Shaping a nanobody against a DUF1801 domain-containing protein

The nanobody covers a surface of strands and adjoining loops on its target, a DUF1801 domain-containing protein, where aromatic and aliphatic side chains lie among positively charged ones. All structures and outcomes here are computed, with no experimental confirmation.

Target: MPATIEEFNRGLDGTIAEVARKLEPLIGRGLPGSEAKVWHGHPVWFRGKDPLVGYKPYPRFVTLMFWQGQQFADPGDLKPASNQMAVIKYASPDEVDEAAVLEWARQAQSLAAE

Starting nanobody: QVQLQESGGGLVQAGGSLRLSCKASGISSDDREMTWYRQAPGKERELVALIDFAGETETVDSVKGRFTISRDNVQNTVYLEMNNLKPEDTAVYYCNAFAWEDPPAYWGQGTQVTVSS

Predicted starting complex, target first:
Amino acid sequence: MPATIEEFNRGLDGTIAEVARKLEPLIGRGLPGSEAKVWHGHPVWFRGKDPLVGYKPYPRFVTLMFWQGQQFADPGDLKPASNQMAVIKYASPDEVDEAAVLEWARQAQSLAAE
Amino acid sequence: QVQLQESGGGLVQAGGSLRLSCKASGISSDDREMTWYRQAPGKERELVALIDFAGETETVDSVKGRFTISRDNVQNTVYLEMNNLKPEDTAVYYCNAFAWEDPPAYWGQGTQVTVSS
């Protein structure tokens, strides 16, 4: 079991690995000071004990999820999910809007600071 | 407590059809990502189909066009419709329920599907 997000991402293949390589640094830049770790088998960024952002790779896509995503003032293309969460799926690295991911991470940081 | 109970497996001839059911209790299936996996003897468990909490579905290429996943929120049950079955579909089929706010995932105990030539 990978101990770090970097080790987790190295275990991925193909386009899924490319998506993860784009997501990791963007999330980290938008959540300065967060603890990032593999939690229950998936990369997750925490503020204290609270999970804020995570992604889960599947054979054909990666799901990016924000625990407070429905509270975002500017959710963009995020789709609402249960319990205030919002998600987006990426089937290829070309689908990753890097500016949007960074802005979503910054919105998550701002909500956690409240 | 959470339980996932698979049913609907059995012995069927090649070209036949089966409908698997996964009845959830202790959780609501509509706020989870529900997945069917299968494991043939001597093989690793593999994903077959999923339905996410937005209702979108995915199937792997080997069963695309033959298997369909669906969810009945009233019955709290997820189905796998399996058509044009082949001997290589022989496996134990497992239901899995995943939610980000409640990891780890829950697993059913499995239902055997055997496809004879």

Numbering is sequential along each chain. Mutated residues belong to the binder, and their contact partners to the target. Each mutant is built on and compared with the template, the best design so far.

Binder Glu33 forms a salt bridge with target Lys56 and hydrogen-bonds to Tyr58, while Glu101 hydrogen-bonds to Asn83 and touches Met85. What does Glu33Asp+Glu101Arg do?

Prediction: The pair is computed to be favorable and becomes the template. Asp33 keeps Tyr58 but loses the salt bridge; Arg101 keeps both partners and adds packing against Asn83. That packing may help, but neither mutation can be credited alone.

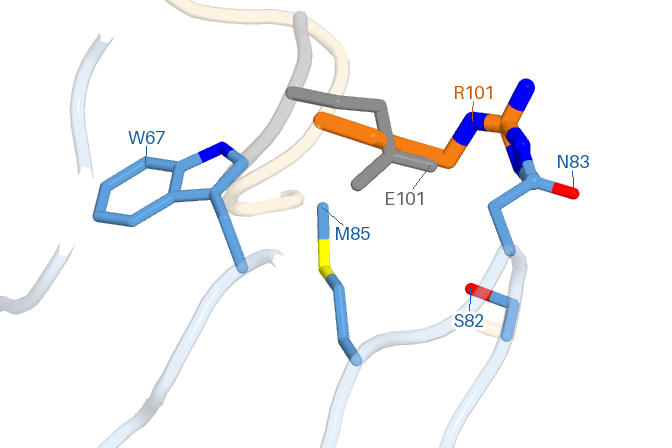
Glu101Arg, with the old side chain gray, the new one orange, and target Trp67, Ser82, Asn83 and Met85 blue. Each close-up shows one of several predicted models, with close polar atoms joined by dashes; the text follows the consensus of the predictions, so the two can differ.

Binder Glu56 pairs with target Lys89, and Glu58 rests against Arg60 and Phe61. How does Glu56Arg+Glu58Arg fare?

Prediction: It is predicted to be very damaging, with no reliable binding arrangement. The arginines probably repel this positive patch.

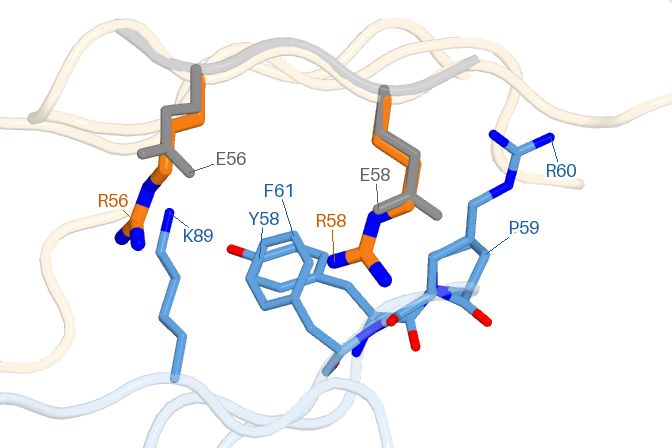
Glu56Arg+Glu58Arg overlaid on the template's pose, near target Arg60, Phe61 and Lys89.

Binder Trp100 lies against target His42, Gly54, Tyr55, Lys56, Met65, Trp67 and Met85, and Glu58 against Arg60 and Phe61. What follows from Glu58Lys+Trp100Tyr?

Prediction: This mutant is computed to be strongly unfavorable and cannot be placed with confidence. Lysine may repel Arg60, and tyrosine may underfill the tryptophan's site.

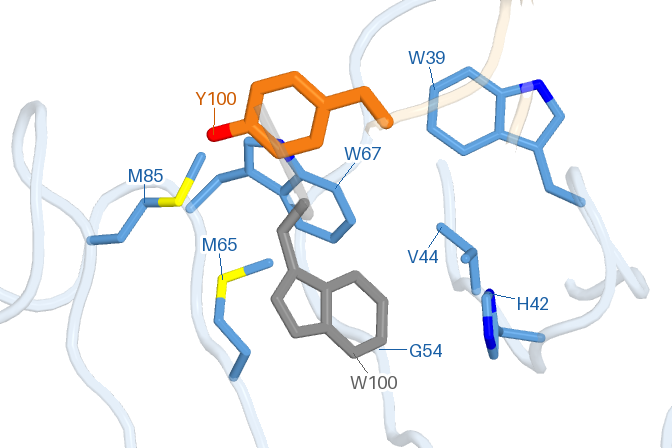
Trp100Tyr overlaid on the template's pose, near target His42, Met65 and Trp67.

Binder Phe53 touches target Ala81 and Val87, while Pro103 touches Trp39 and His40. What about Phe53Ile+Pro103Met?

Prediction: Computed to be favorable, both mutations are carried forward. Ile53 keeps its partners and adds Met85, whereas Met103 only grazes His40. Among other shifts, binder Ala54 gains Ala81 and binder Lys64 no longer sits near the like-charged Arg60. Isoleucine may suit this hydrophobic patch, though its share is uncertain.

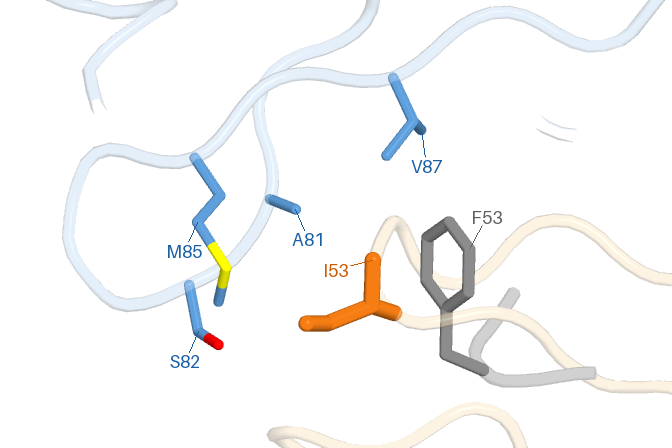
Phe53Ile beside target Ala81, Met85 and Val87.

Binder Ile53 now meets target Ala81, Met85 and Val87, and Asp102 brushes His40. How does Ile53Val+Asp102Glu compare?

Prediction: It is predicted to be tolerated, without clear gain, so the template stays. Val53 retains only Ala81, and Glu102 remains marginal. Binder Trp100 picks up Met85, perhaps compensating.

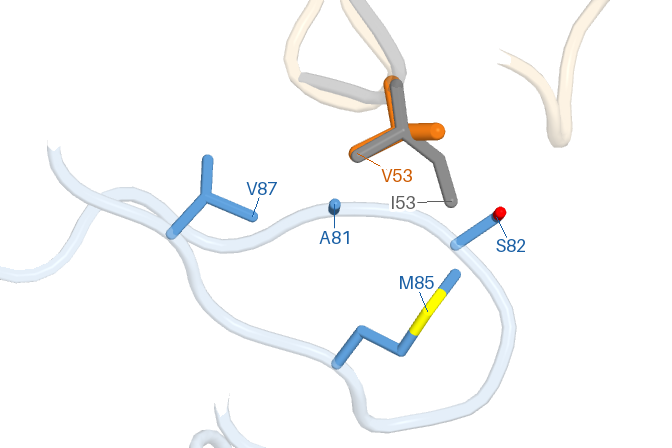
Ile53Val beside target Ala81, Met85 and Val87.

Binder Asp52 makes a salt bridge with target Lys89, and Met103 grazes His40. What does Asp52Asn+Met103Glu do?

Prediction: The pair is predicted to be severely damaging, leaving no dependable complex. Neutralizing the bridge or putting charge near an aromatic surface could each be responsible.

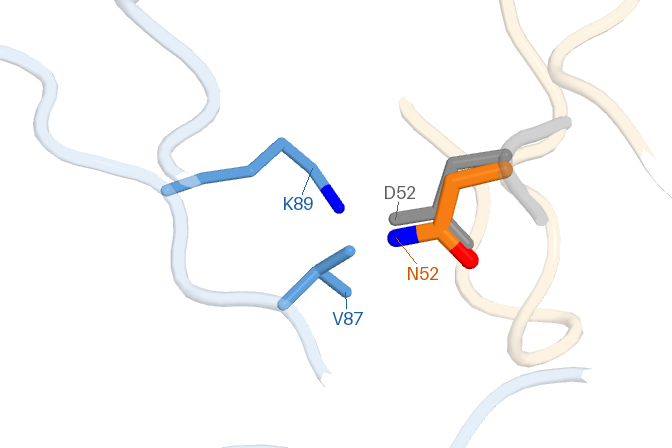
Asp52Asn overlaid on the template's pose, near target Val87 and Lys89.

Binder Trp100 spans target His42, Gly54, Tyr55, Lys56, Thr63, Met65 and Trp67. What happens with Trp100Phe alone?

Prediction: It is computed to be highly unfavorable, and the binder's placement becomes uncertain. Aromatic character apparently is not enough; the site probably needs the broader indole ring.

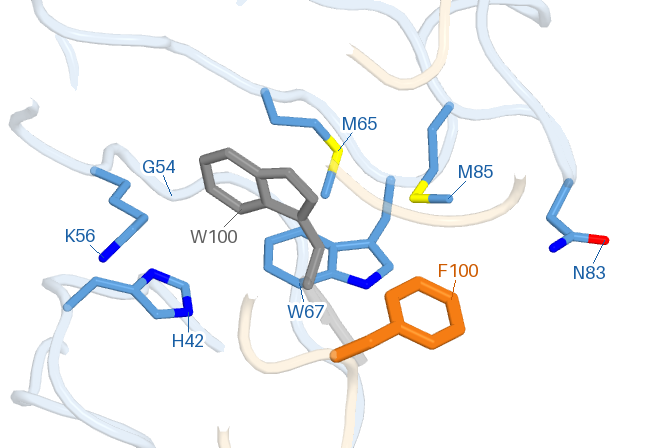
Trp100Phe overlaid on the template's pose, near target His42, Lys56, Met65 and Trp67.

Binder Asp31 lightly contacts target Ser82 and Asn83. How does Asp31Asn fare?

Prediction: The mutation is predicted to be very damaging, with no trustworthy placement. The sparse contacts do not explain this.

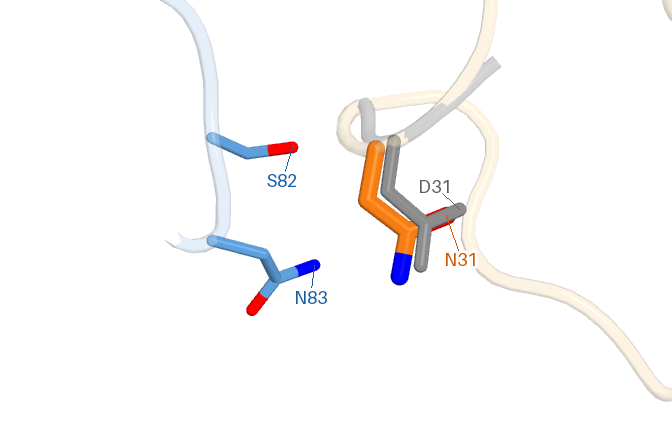
Asp31Asn overlaid on the template's pose, near target Ser82 and Asn83.

Binder Ala54 sits against target Ala81. What is the effect of Ala54Trp?

Prediction: Tryptophan is computed to be strongly unfavorable here, and no convincing complex emerges. Its large, rigid ring may crowd the target strand.

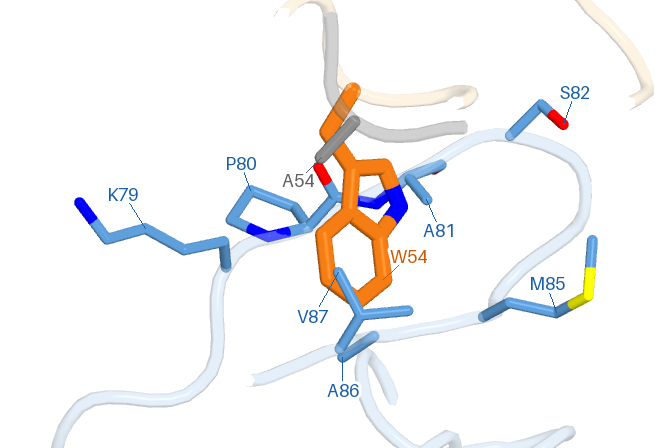
Ala54Trp overlaid on the template's pose, near target Lys79, Pro80, Ala81 and Val87.

Binder Asp33 hydrogen-bonds to target Tyr58, Ala54 touches Ala81, and Glu56 bridges Lys79 and Lys89. What about Asp33Met+Ala54Val+Glu56Tyr?

Prediction: Together they are predicted to be severely damaging, leaving the interface unresolved. Losing both carboxylates, and with them their polar bonds, is a plausible cause.

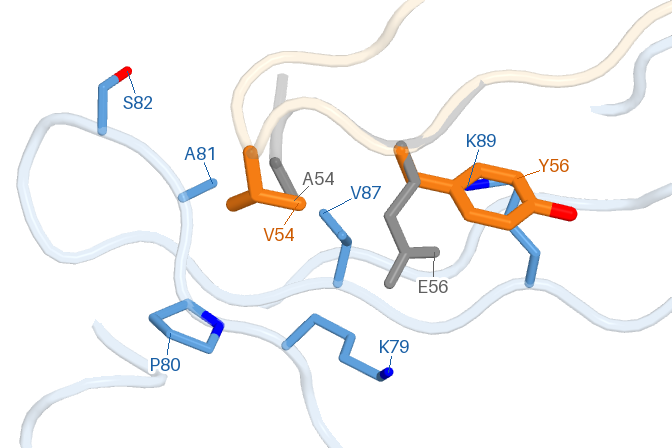
Ala54Val+Glu56Tyr overlaid on the template's pose, near target Lys79, Ala81 and Lys89.

Binder Phe98 presses against target His42 and Lys56, and Asp33 bonds to Tyr58. What follows from Asp33Ser+Phe98Tyr?

Prediction: The mutant is computed to be very unfavorable and lacks a reliable orientation. Serine may fall short of Tyr58, or the new tyrosine's hydroxyl may fit poorly.

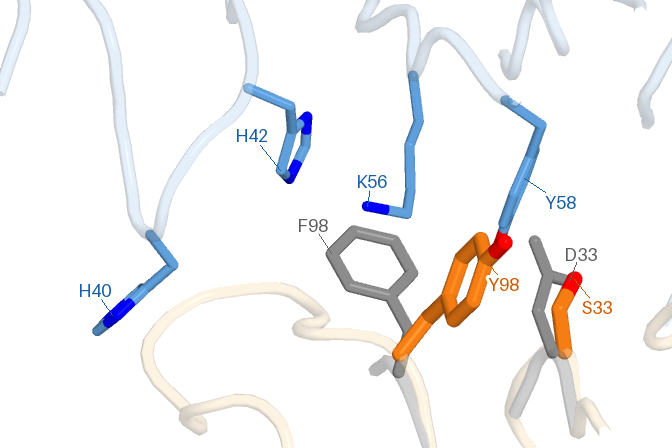
Asp33Ser+Phe98Tyr overlaid on the template's pose, near target His42, Lys56 and Tyr58.

Binder Ala54 touches target Ala81, Glu58 meets Phe61 and Lys89, and Trp100 covers the patch around Met65. How does Ala54Val+Glu58Trp+Trp100Ser compare?

Prediction: It is predicted to be highly damaging, with no credible arrangement. Since even phenylalanine fares badly at position 100, tiny serine probably contributes.

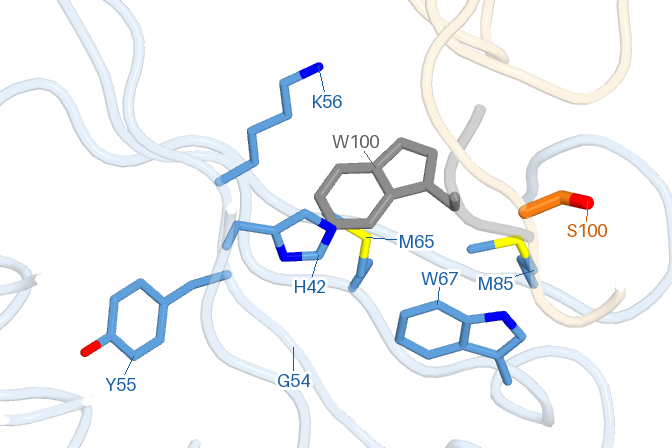
Trp100Ser beside target His42, Lys56, Met65 and Trp67.

Binder Asp33 bonds to target Tyr58, while Ile53 contacts Ala81, Met85 and Val87. What does Asp33Tyr+Ile53Leu do?

Prediction: This pair is computed to be strongly unfavorable, and its contacts cannot be assigned. Tyrosine may be too bulky beside Tyr58, although leucine's different branching could also matter.

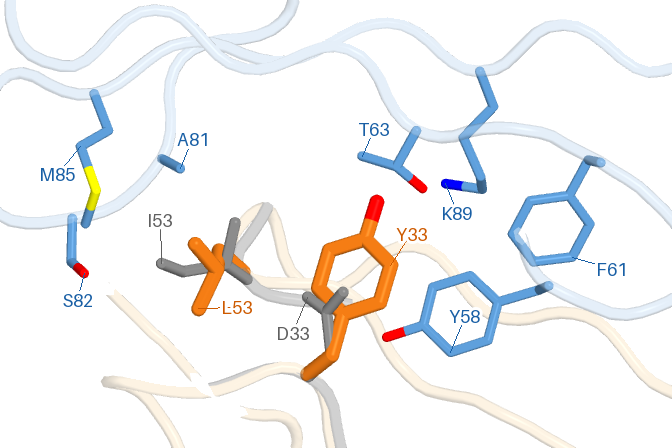
Asp33Tyr+Ile53Leu overlaid on the template's pose, near target Tyr58, Ala81 and Met85.

Binder Pro104 only skims target His40. What happens with Pro104Arg?

Prediction: The mutation is predicted to be highly advantageous and enters the template. Arg104 lies against His40 and hydrogen-bonds to it. Binder Asp30 and Arg101 gain backbone hydrogen bonds with target Ser82 and Trp67, respectively, while some packing elsewhere is lost. Arginine's reach likely helps, and removing proline may let the loop settle.

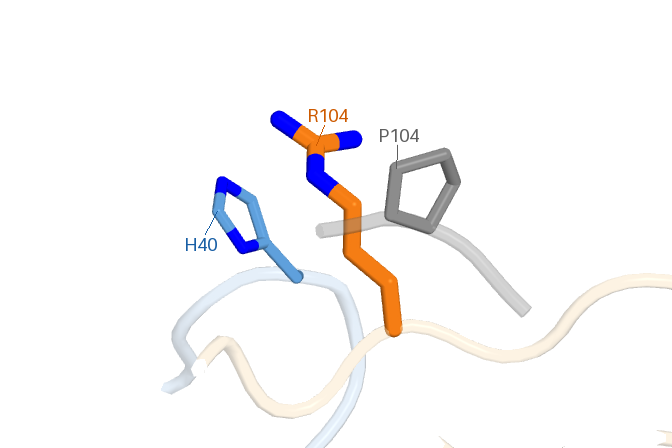
Pro104Arg beside target His40.

Binder Ala54 now brushes target Pro80, Asp102 makes a backbone hydrogen bond with His40, and Ala105 has no consistent partner. What about Ala54Leu+Asp102Asn+Ala105Asp?

Prediction: The combination is computed to be favorable and is kept. Leu54 reaches Lys79 and Val87, Asn102 preserves the backbone bond, and Asp105 forms a salt bridge with Lys56. Both new interactions may contribute, with flexible leucine apparently fitting where tryptophan does not.

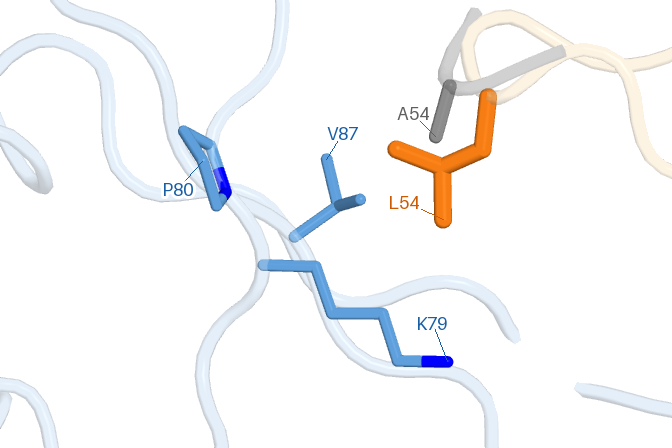
Ala54Leu beside target Lys79, Pro80 and Val87.

Binder Leu50 rests on target Tyr58 and Phe61, and Leu54 on Lys79 and Val87. How does Leu50Asn+Leu54Gln fare?

Prediction: It is computed to be unfavorable, so both leucines stay. Asn50 scarcely reaches the rings; Gln54 keeps Lys79 and hydrogen-bonds to the Pro80 backbone but loses Val87. The new bond probably cannot repay the lost hydrophobic contact.

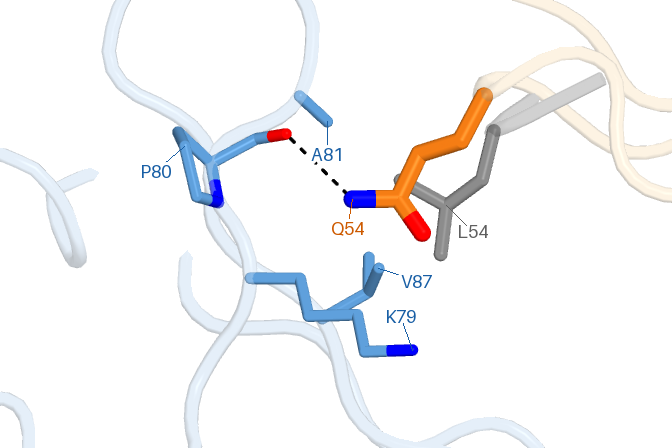
Leu54Gln beside target Lys79, Pro80 and Val87.

Binder Asp30 touches target Ser82 and shares a backbone hydrogen bond with it, while Asp105 pairs with Lys56. What does Asp30Thr+Asp105Leu do?

Prediction: The change is predicted to be tolerated but neutral, and the template stands. Thr30 keeps the backbone bond, and Leu105 exchanges the salt bridge for packing against His42, possibly an even trade.

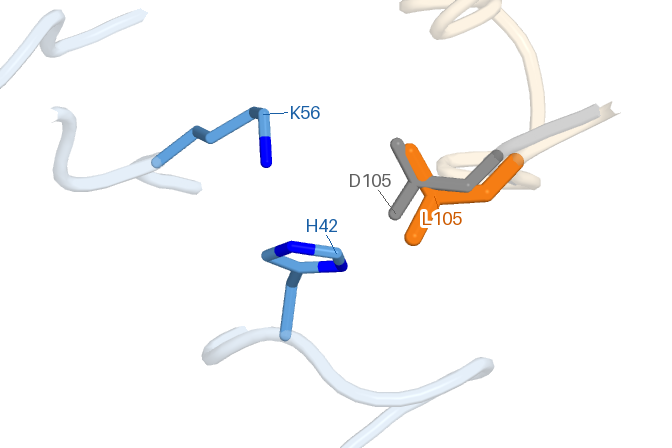
Asp105Leu beside target His42 and Lys56.

The best design carries Glu33Asp+Phe53Ile+Ala54Leu+Glu101Arg+Asp102Asn+Pro103Met+Pro104Arg+Ala105Asp. It is computed to be far more favorable than the start, with a confidently modelled interface.

Final nanobody: QVQLQESGGGLVQAGGSLRLSCKASGISSDDRDMTWYRQAPGKERELVALIDILGETETVDSVKGRFTISRDNVQNTVYLEMNNLKPEDTAVYYCNAFAWRNMRDYWGQGTQVTVSS

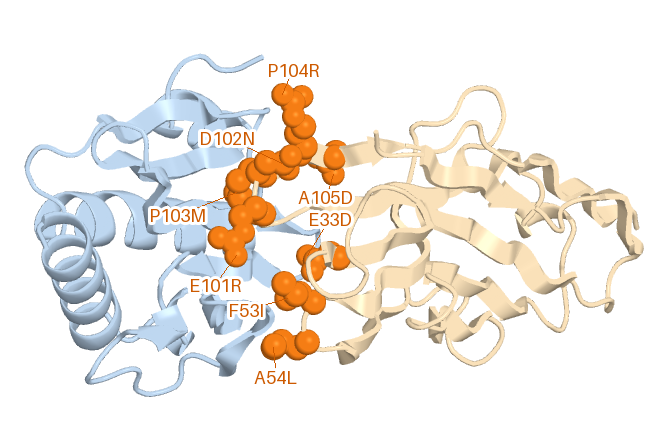
The final complex, with the target pale blue, the binder pale orange and the changed side chains as orange spheres.

Against this target, the predictions favor a hydrophobic center with polar partners around it. In the binder's CDR3 loop, they favor Trp100 over target Met65, Phe98 against His42 and Lys56, and a long hydrogen-bonding Arg104 at His40. Binder Met103 ends up nestled among target Trp39, His42, Val44 and Trp67. In CDR2, they favor aliphatic side chains at positions 50, 53 and 54, with acidic Asp52 and Glu56 facing the target's lysines. In CDR1, they favor keeping Asp31 and an acid at 33 beside target Tyr58. Binder positions 30, 102 and 105 appear more permissive.

The clearest things to avoid, each predicted from a single mutation, are shrinking binder Trp100, turning Asp31 into asparagine and placing tryptophan at 54. Combined mutants also argue, less specifically, against positive charges at binder positions 56 and 58 and polar replacements for Leu50 and Leu54.